# Tuning an antibody against an archaeal oxidoreductase

The target is an NAD(P)-dependent oxidoreductase, or possibly one domain of it, from a Candidatus Bathyarchaeota archaeon.

Target sequence: MTKLGILGLGKMGSAFALNLLLKGHEVHVYNRSKERLRELVAKGAIAHPSPYELGKSVDVVVTSLTDQDVVEIIVMGKDGALHGMKRGALWIEMSTIDPDASHQASKQRSQGSIGLMPQS

The site runs from target Y30 to R38, past P49 to P51, and from L65 to D79, mixing charged residues with the nonpolar V70, I73 and I74. The binder is an antibody Fv, numbered sequentially along each chain.

Starting design: VH: EVQLVESGAEVKKPGASVKVSCKASGYTDDYSPLHWVRQAPGQRLEWMGWIIRKKGRAKYSQKFQDRVTITRDTSASTAYMELSSLRSEDTAIYYCARRLESDEDSSERPFEGGLGYWGQGTLVTVSS VL: QSALTQPASVSGSPGQSITISCTGTSSDVEDLDNVSWFQQHPGKAPKLMLYDASIRPSGVSSRFSGSKSGNTASLTISGLQAEDEADYYCSSTVDYFIYVFGGGTKLTVL

Computed backbone of the complex, before any changes:
């Protein structure tokens, strides 16, 4: 069973994590605000103290943050998820791009960039 | 060991600009933000903004965004903070700072660790 | 109003324990799990004493400890010594890598 990691628990990230939990997936989470982490842990998520530790524990890392520079730091930095991730793990970068997202929700899910963790 | 060394003290007149430098050495994470923080005499520390040296992208405090520009020189491992349209209340010590780096051998690598590395501070005096 | 509130001053005698509080006044800082504490002697840069509410960096004495409860974080200094006389600031993040600082607390050792 694929282990899923969610970096960032704003509205979209929290909703995504909760939906995956309700469907019975193993969901791992990280967020700056620990209150948001505790809420999802109460619903069955597994919290991690850093993006690096989350990356070590999952097969897929999904980033759901509003600031692309922050995404780069938490993925690419020394303590970022990239450096914890296993060979063959996937990174899916999700973004809120569409100004009319509520109007287009049925046509487009959250749009994301897909990055593959290369064999090293 | 991580070291942050700032440029020397400056005396400026109102309306001028000042550019403070921060040369960094001994750290390995080019994505970790370098922060600028100031402290007026007898006042609290104030966060001004940060820069990611790898990308040269900066973020600014709402208070300072109209007057501050943070840049870097990729060849010199140096960041700069320039504050324009100086006022007497801009008299302060200006620090560069960054978060602790975790040990790669550590079994636990925290994120958002405290600002553990500080420059010595640059006194900027604004007087007529 | 500041997002983080500290008492203006505290005092204690050598050997006593003292506690400095830091209270969050907005939702962005209410959980205070990422609070840092800084010691600042006159004319010196701040020194990080604690981060993530309770974690001591390498080289910081175990006399310094931290905790949080609700919207208040606390720095406790046990076995108070003369060199502990300094200004103490708490800080937290309001978003990733965006810091706010408390107003500072002057500790006097009598």

All structures and binding effects here come from computer prediction, not laboratory measurement. Each round mutates the baseline, the best design so far.

## Round 1

Heavy-chain Y31 rests against target M76 and G77, while heavy-chain R99 forms a salt bridge with target D79 and heavy-chain S102 hydrogen-bonds to target K78 and D79. What do Y31N, R99H and S102T do together?

The combination is predicted to be strongly deleterious, and no reliable complex emerges. Losing an aromatic ring and a dependable positive charge may both matter, but their effects cannot be separated.

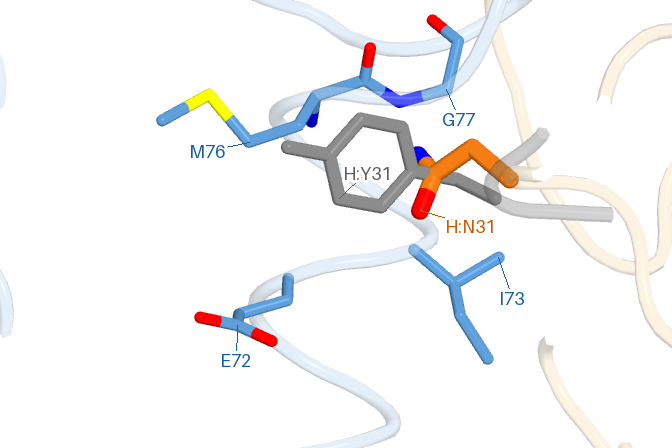
Heavy-chain Y31N is overlaid on the baseline pose near target M76 and G77, with the old side chain gray, the new one orange and target residues blue. These views use one predicted model apiece and draw its polar contacts as dashes; the description keeps to bonds found in a majority of the models.

## Round 2

Heavy-chain I52 touches target D69 and I73, heavy-chain K59 pairs with target D67 and D69, and light-chain D33 pairs with target R38. How do heavy-chain I52V and K59Y fare with light-chain D33V?

This variant is predicted to bind far more weakly. Its placement is uncertain, plausibly because two complementary charges vanish as a nonpolar contact shrinks.

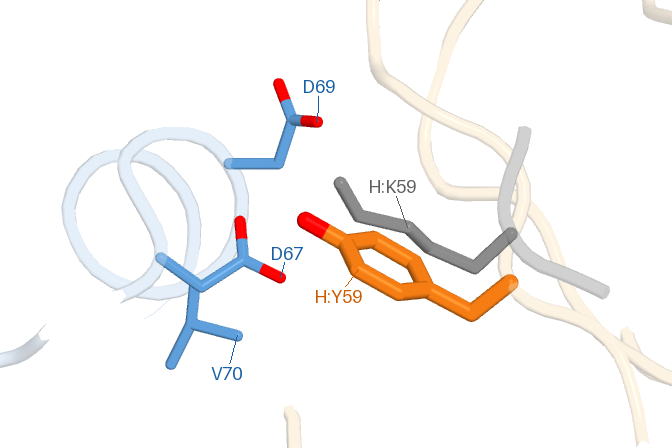
Heavy-chain K59Y is overlaid on the baseline pose beside target D67, D69 and V70.

## Round 3

Heavy-chain D29 and R109 both hydrogen-bond to the backbone of target K78. Light-chain Y96 hydrogen-bonds to target N31 and R32 and lies against L65 and V70. What follows from heavy-chain D29F and R109K plus light-chain Y96L?

A large loss of binding is predicted, with no trustworthy pose. Phenylalanine and leucine side chains cannot hydrogen-bond, which may contribute.

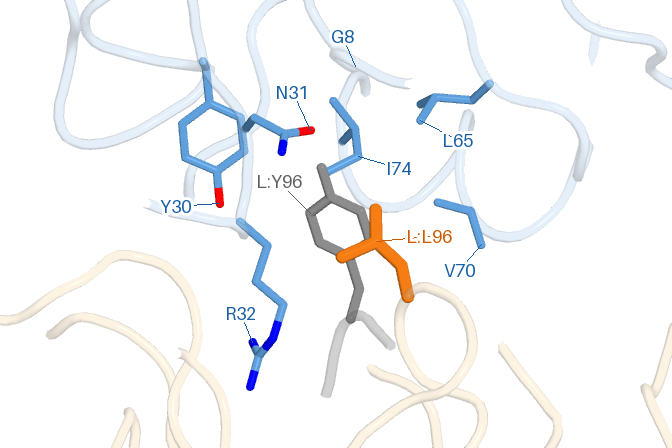
Light-chain Y96L is shown with target N31, R32, L65 and V70.

## Round 4

Light-chain T93 hydrogen-bonds to target R32 through both backbone and side chain. What does T93Q change?

The mutation is predicted to be neutral. Glutamine keeps the backbone bond and leans against the arginine, suggesting that the threonine hydroxyl is replaceable. Elsewhere, heavy-chain R57 takes over from heavy-chain K55 in pairing with target E72.

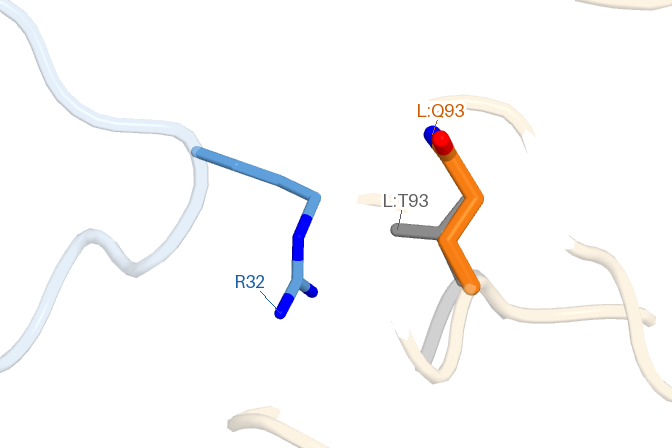
Light-chain T93Q is shown beside target R32.

## Round 5

Heavy-chain W50 grazes target D69 and I73, heavy-chain F111 covers target Y30, S50, P51, I73 and I74, and light-chain Y96 still lies against target R32, L65 and V70. What about heavy-chain W50M and F111L with light-chain Y96R?

Binding is predicted to be much weaker, and the model cannot place the antibody with confidence. Removing three aromatic side chains probably strips away too much packing.

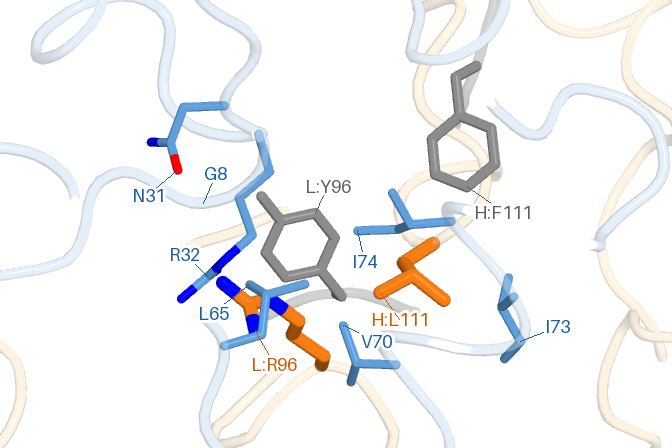
Light-chain Y96R and heavy-chain F111L appear with target R32, V70, I73 and I74.

## Round 6

Heavy-chain S102 bonds to target K78 and D79, heavy-chain F111 covers the patch around target P51, and light-chain N34 only brushes target R32. How do heavy-chain S102N and F111Y perform with light-chain N34H?

The trio is predicted to be beneficial and becomes the baseline. Heavy-chain N102 bonds to target D79, and heavy-chain Y111 keeps much of the ring packing while adding a hydrogen bond to the target I73 backbone. Light-chain H34 packs against target R32 and bonds to its backbone. These gains may outweigh the lost bonds to target R38 and N31, though no single mutation can be credited.

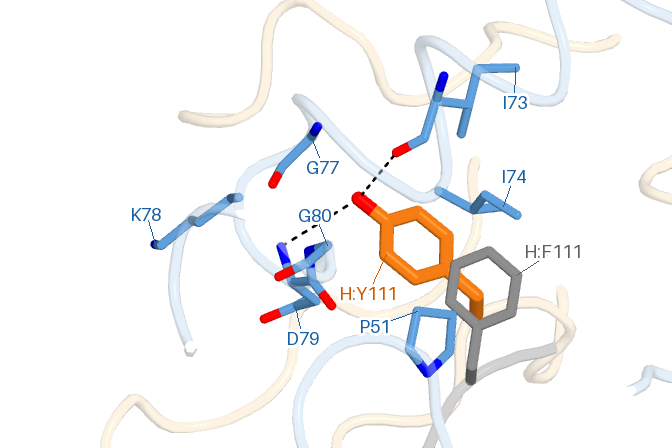
Heavy-chain F111Y is shown among target P51, I73, I74 and D79.

## Round 7

In the heavy-chain CDR3 loop, S106 skims target Y52, R109 contacts target Y52 and pairs with D79, and E112 pairs with target R32. What do S106R, R109L and E112M bring?

The set is predicted to be deleterious. Heavy-chain R106 takes over the contacts with target Y52 and D79, but L109 makes little contact and M112 meets target R32 without a charge. The lost salt bridge to that arginine may be part of the cost.

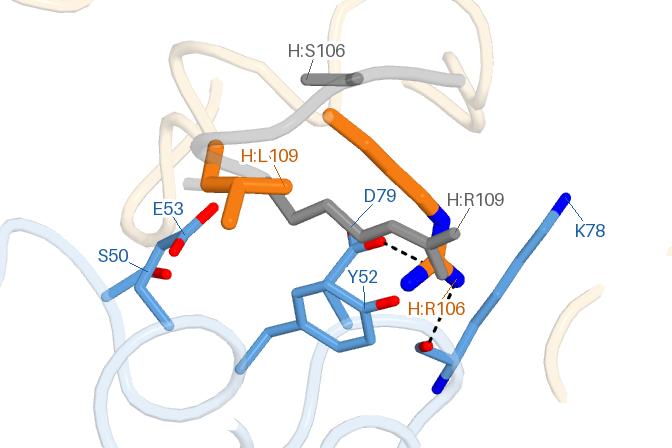
Heavy-chain R109L and S106R appear with target Y52, K78 and D79.

## Round 8

Heavy-chain S32 and light-chain E30 have no stable target contacts, and heavy-chain E101 now just grazes target K78. What happens with heavy-chain S32D and E101Q plus light-chain E30G?

The design is predicted to bind more tightly, and all three carry forward. The new residues touch the target faintly or not at all, so their contacts do not explain the gain. Heavy-chain Y111 gains a backbone hydrogen bond with target P49 and heavy-chain S107 reaches target E53, hinting at a shifted loop, while heavy-chain N102 loses target D79.

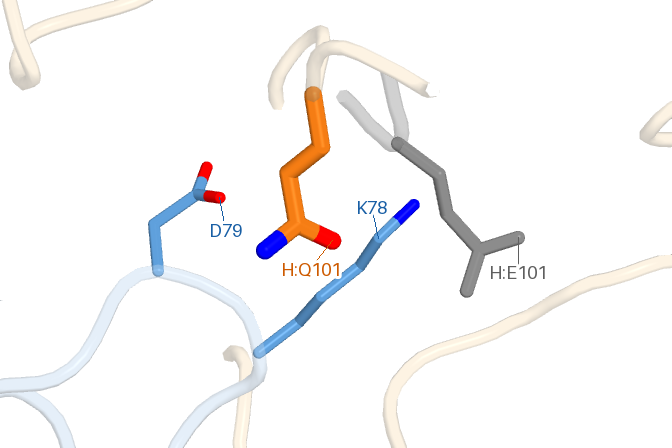
Heavy-chain E101Q is shown near target K78 and D79.

## Round 9

Heavy-chain D29 touches target G77 and bonds to the K78 backbone, heavy-chain E112 brushes target Y30 and R32, and light-chain F97 sits on target I73 and I74. How do heavy-chain D29E and E112D fare with light-chain F97M?

The changes are predicted to be highly deleterious. Heavy-chain E29 loses the hydrogen bond, heavy-chain D112 loses contact, and light-chain M97 scarcely reaches target I73. Charge is preserved, so side-chain length and shape probably matter.

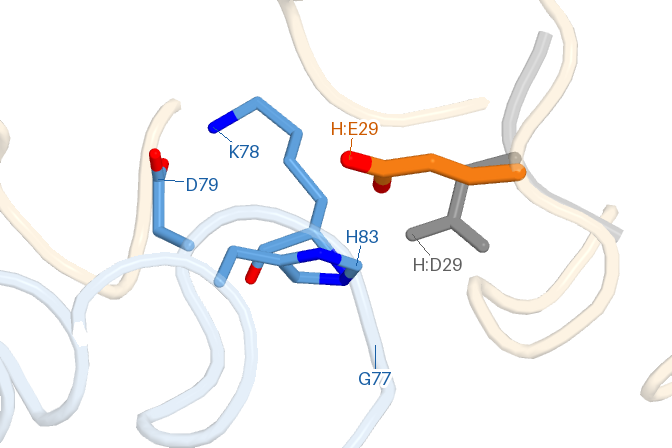
Heavy-chain D29E appears near target G77 and K78, with the earlier binder overlaid on the variant's pose.

## Round 10

Heavy-chain R99 has no steady target contact in this baseline. What is the effect of R99K?

Weaker binding is predicted, even though the lysine forms a salt bridge with target D79. Heavy-chain Y111 loses its contacts with target P49 and S50, and heavy-chain S107 leaves target E53. Arginine may support a loop shape worth more than the new ion pair.

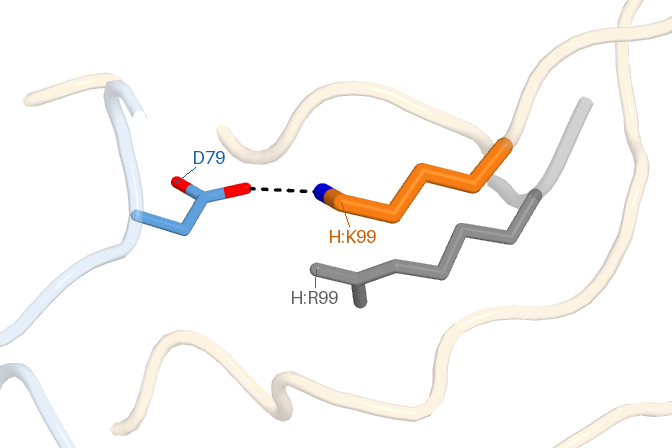
Heavy-chain R99K is shown with target D79.

## Round 11

Heavy-chain E108 also lacks a lasting target contact. How does E108I compare?

The swap is predicted to be neutral, so the baseline stands. Isoleucine only skims target P49, probably burying too little surface to help.

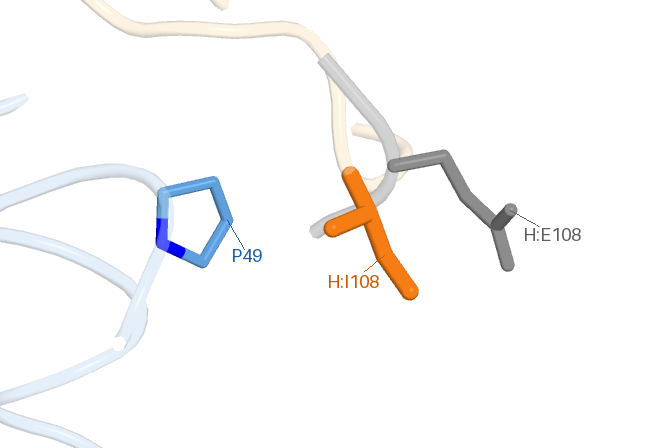
Heavy-chain E108I is shown near target P49.

## Round 12

Heavy-chain S107 touches target E53, light-chain G30 makes no steady contact, and light-chain H34 bonds to the target R32 backbone. What results from heavy-chain S107R with the light-chain reversions G30E and H34N?

Predicted binding is essentially unchanged, and the baseline stays. Heavy-chain R107 lies against target Y52 and pairs with D79. Light-chain N34 largely lets go of target R32, while light-chain D33 regains its salt bridge with target R38. Gains and losses may cancel.

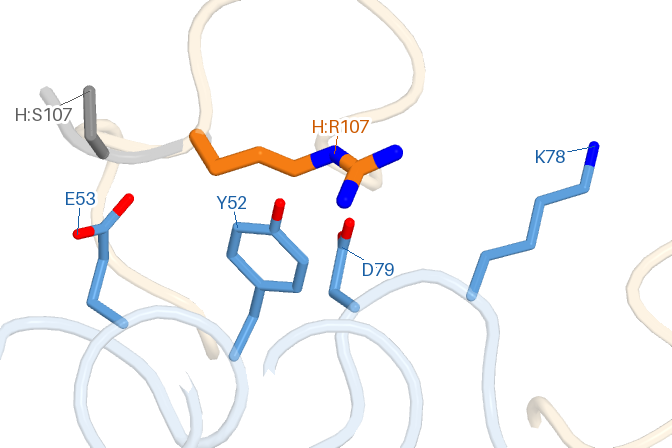
Heavy-chain S107R appears with target Y52, E53 and D79.

## Round 13

Heavy-chain P33, in CDR1, rests on target I73. What does P33H do?

This mutation alone is predicted to be severely deleterious, leaving no credible pose. Histidine is larger and more polar, so it may crowd the isoleucine, and losing proline may also loosen the loop.

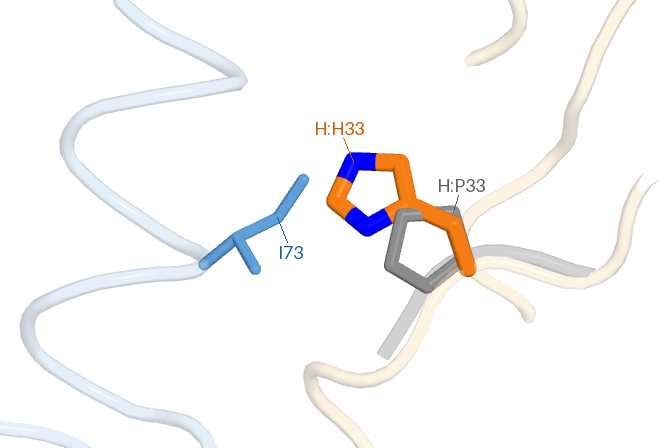
Heavy-chain P33H is overlaid on the baseline pose beside target I73.

## Round 14

Heavy-chain G113, in CDR3, makes no stable target contact. What comes of G113K?

The variant is predicted to bind more tightly and becomes the baseline. The lysine forms a salt bridge with target D79, the likely source of the gain. Unlike in round 10, heavy-chain Y111 keeps its hold on target P49 and S50.

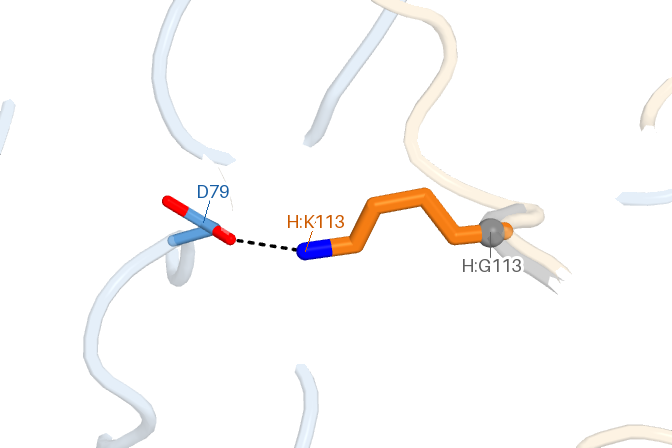
Heavy-chain G113K is shown with target D79.

## Round 15

Heavy-chain N102 again bonds to target D79, light-chain D33 bonds to the target K34 backbone, and light-chain D52 brushes that same lysine. How do heavy-chain N102Q and light-chain D33K and D52E fare?

Together they are predicted to be deleterious. Heavy-chain Q102 loses the hydrogen bond, and light-chain E52 remains peripheral. Light-chain K33 sits near the positive target R32, where repulsion is likely. The salt bridges from heavy-chain K55 and K113 also disappear.

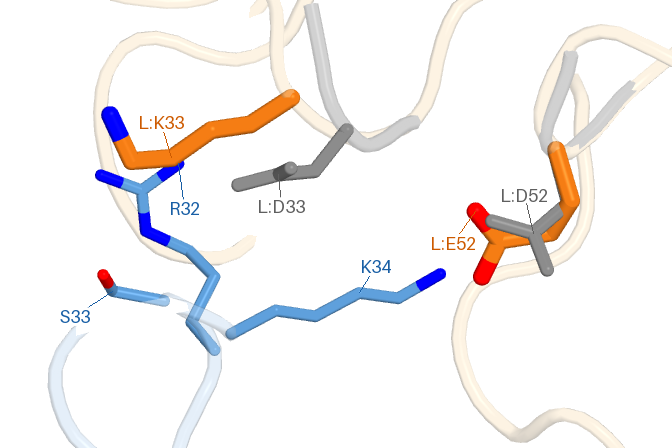
Light-chain D33K and D52E appear near target R32, S33 and K34, with the earlier binder overlaid on the variant's pose.

## Round 16

Heavy-chain W50 now lies against target D69 and I73, P110 grazes target P49, and Y111 spans target Y30, S50, P51, I74 and D79. What do heavy-chain W50V, P110Y and Y111L yield?

The design is predicted to bind much more weakly. Heavy-chain V50 loses contact, Y110 adds little, and L111 gives up target Y30, P49 and S50. Heavy-chain K113 also loses its salt bridge. As in round 5, smaller side chains seem unable to replace the rings.

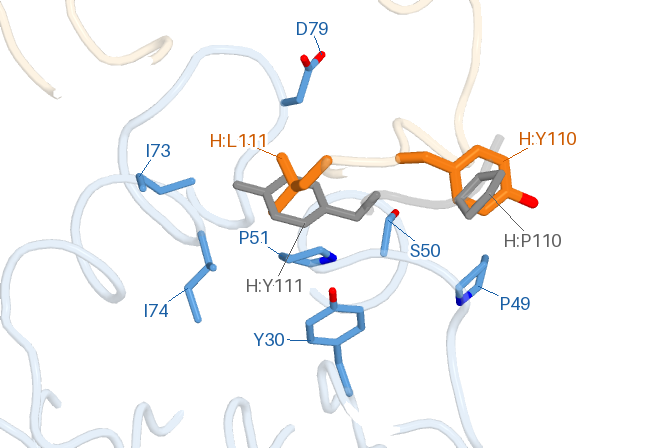
Heavy-chain Y111L and P110Y appear with target Y30, P49, P51 and I74.

## What this target wants

The best design comes from round 14 and is predicted to bind far more tightly than the start, with a confidently modelled interface. It carries heavy-chain S32D, E101Q, S102N, F111Y and G113K, and light-chain E30G and N34H.

Final design: VH: EVQLVESGAEVKKPGASVKVSCKASGYTDDYDPLHWVRQAPGQRLEWMGWIIRKKGRAKYSQKFQDRVTITRDTSASTAYMELSSLRSEDTAIYYCARRLQNDEDSSERPYEKGLGYWGQGTLVTVSS VL: QSALTQPASVSGSPGQSITISCTGTSSDVGDLDHVSWFQQHPGKAPKLMLYDASIRPSGVSSRFSGSKSGNTASLTISGLQAEDEADYYCSSTVDYFIYVFGGGTKLTVL

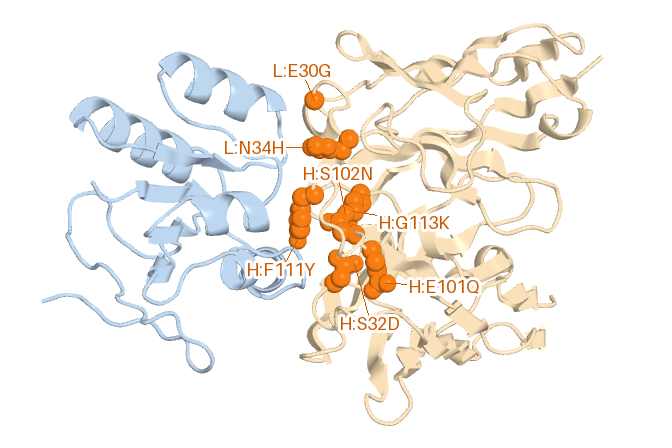
The final complex shows the target in pale blue, the binder in pale orange and the side chains that differ from the start as orange spheres.

The predictions favor aromatic rings at heavy-chain 50 and 111 and light-chain 96 and 97, covering target P51, L65, V70, I73 and I74, although these were only tested in combinations. Single mutations support a compact proline at heavy-chain 33, arginine at heavy-chain 99, and lysine at heavy-chain 113 facing target D79.

Around this core, the favored design sets heavy-chain K55, R57 and K59 against the acidic target E72, D69 and D67. Heavy-chain D29 and N102 and light-chain D33 and H34 supply hydrogen bonds. Light-chain 93 and heavy-chain 108 each tolerate the substitution tried.

The predictions argue against removing the rings, crowding target I73, or placing positive charge near target R32. They also warn against adding a salt bridge at the expense of existing contacts: new pairings with target D79 accompany better, unchanged and worse predicted binding, so position appears to matter as much as charge.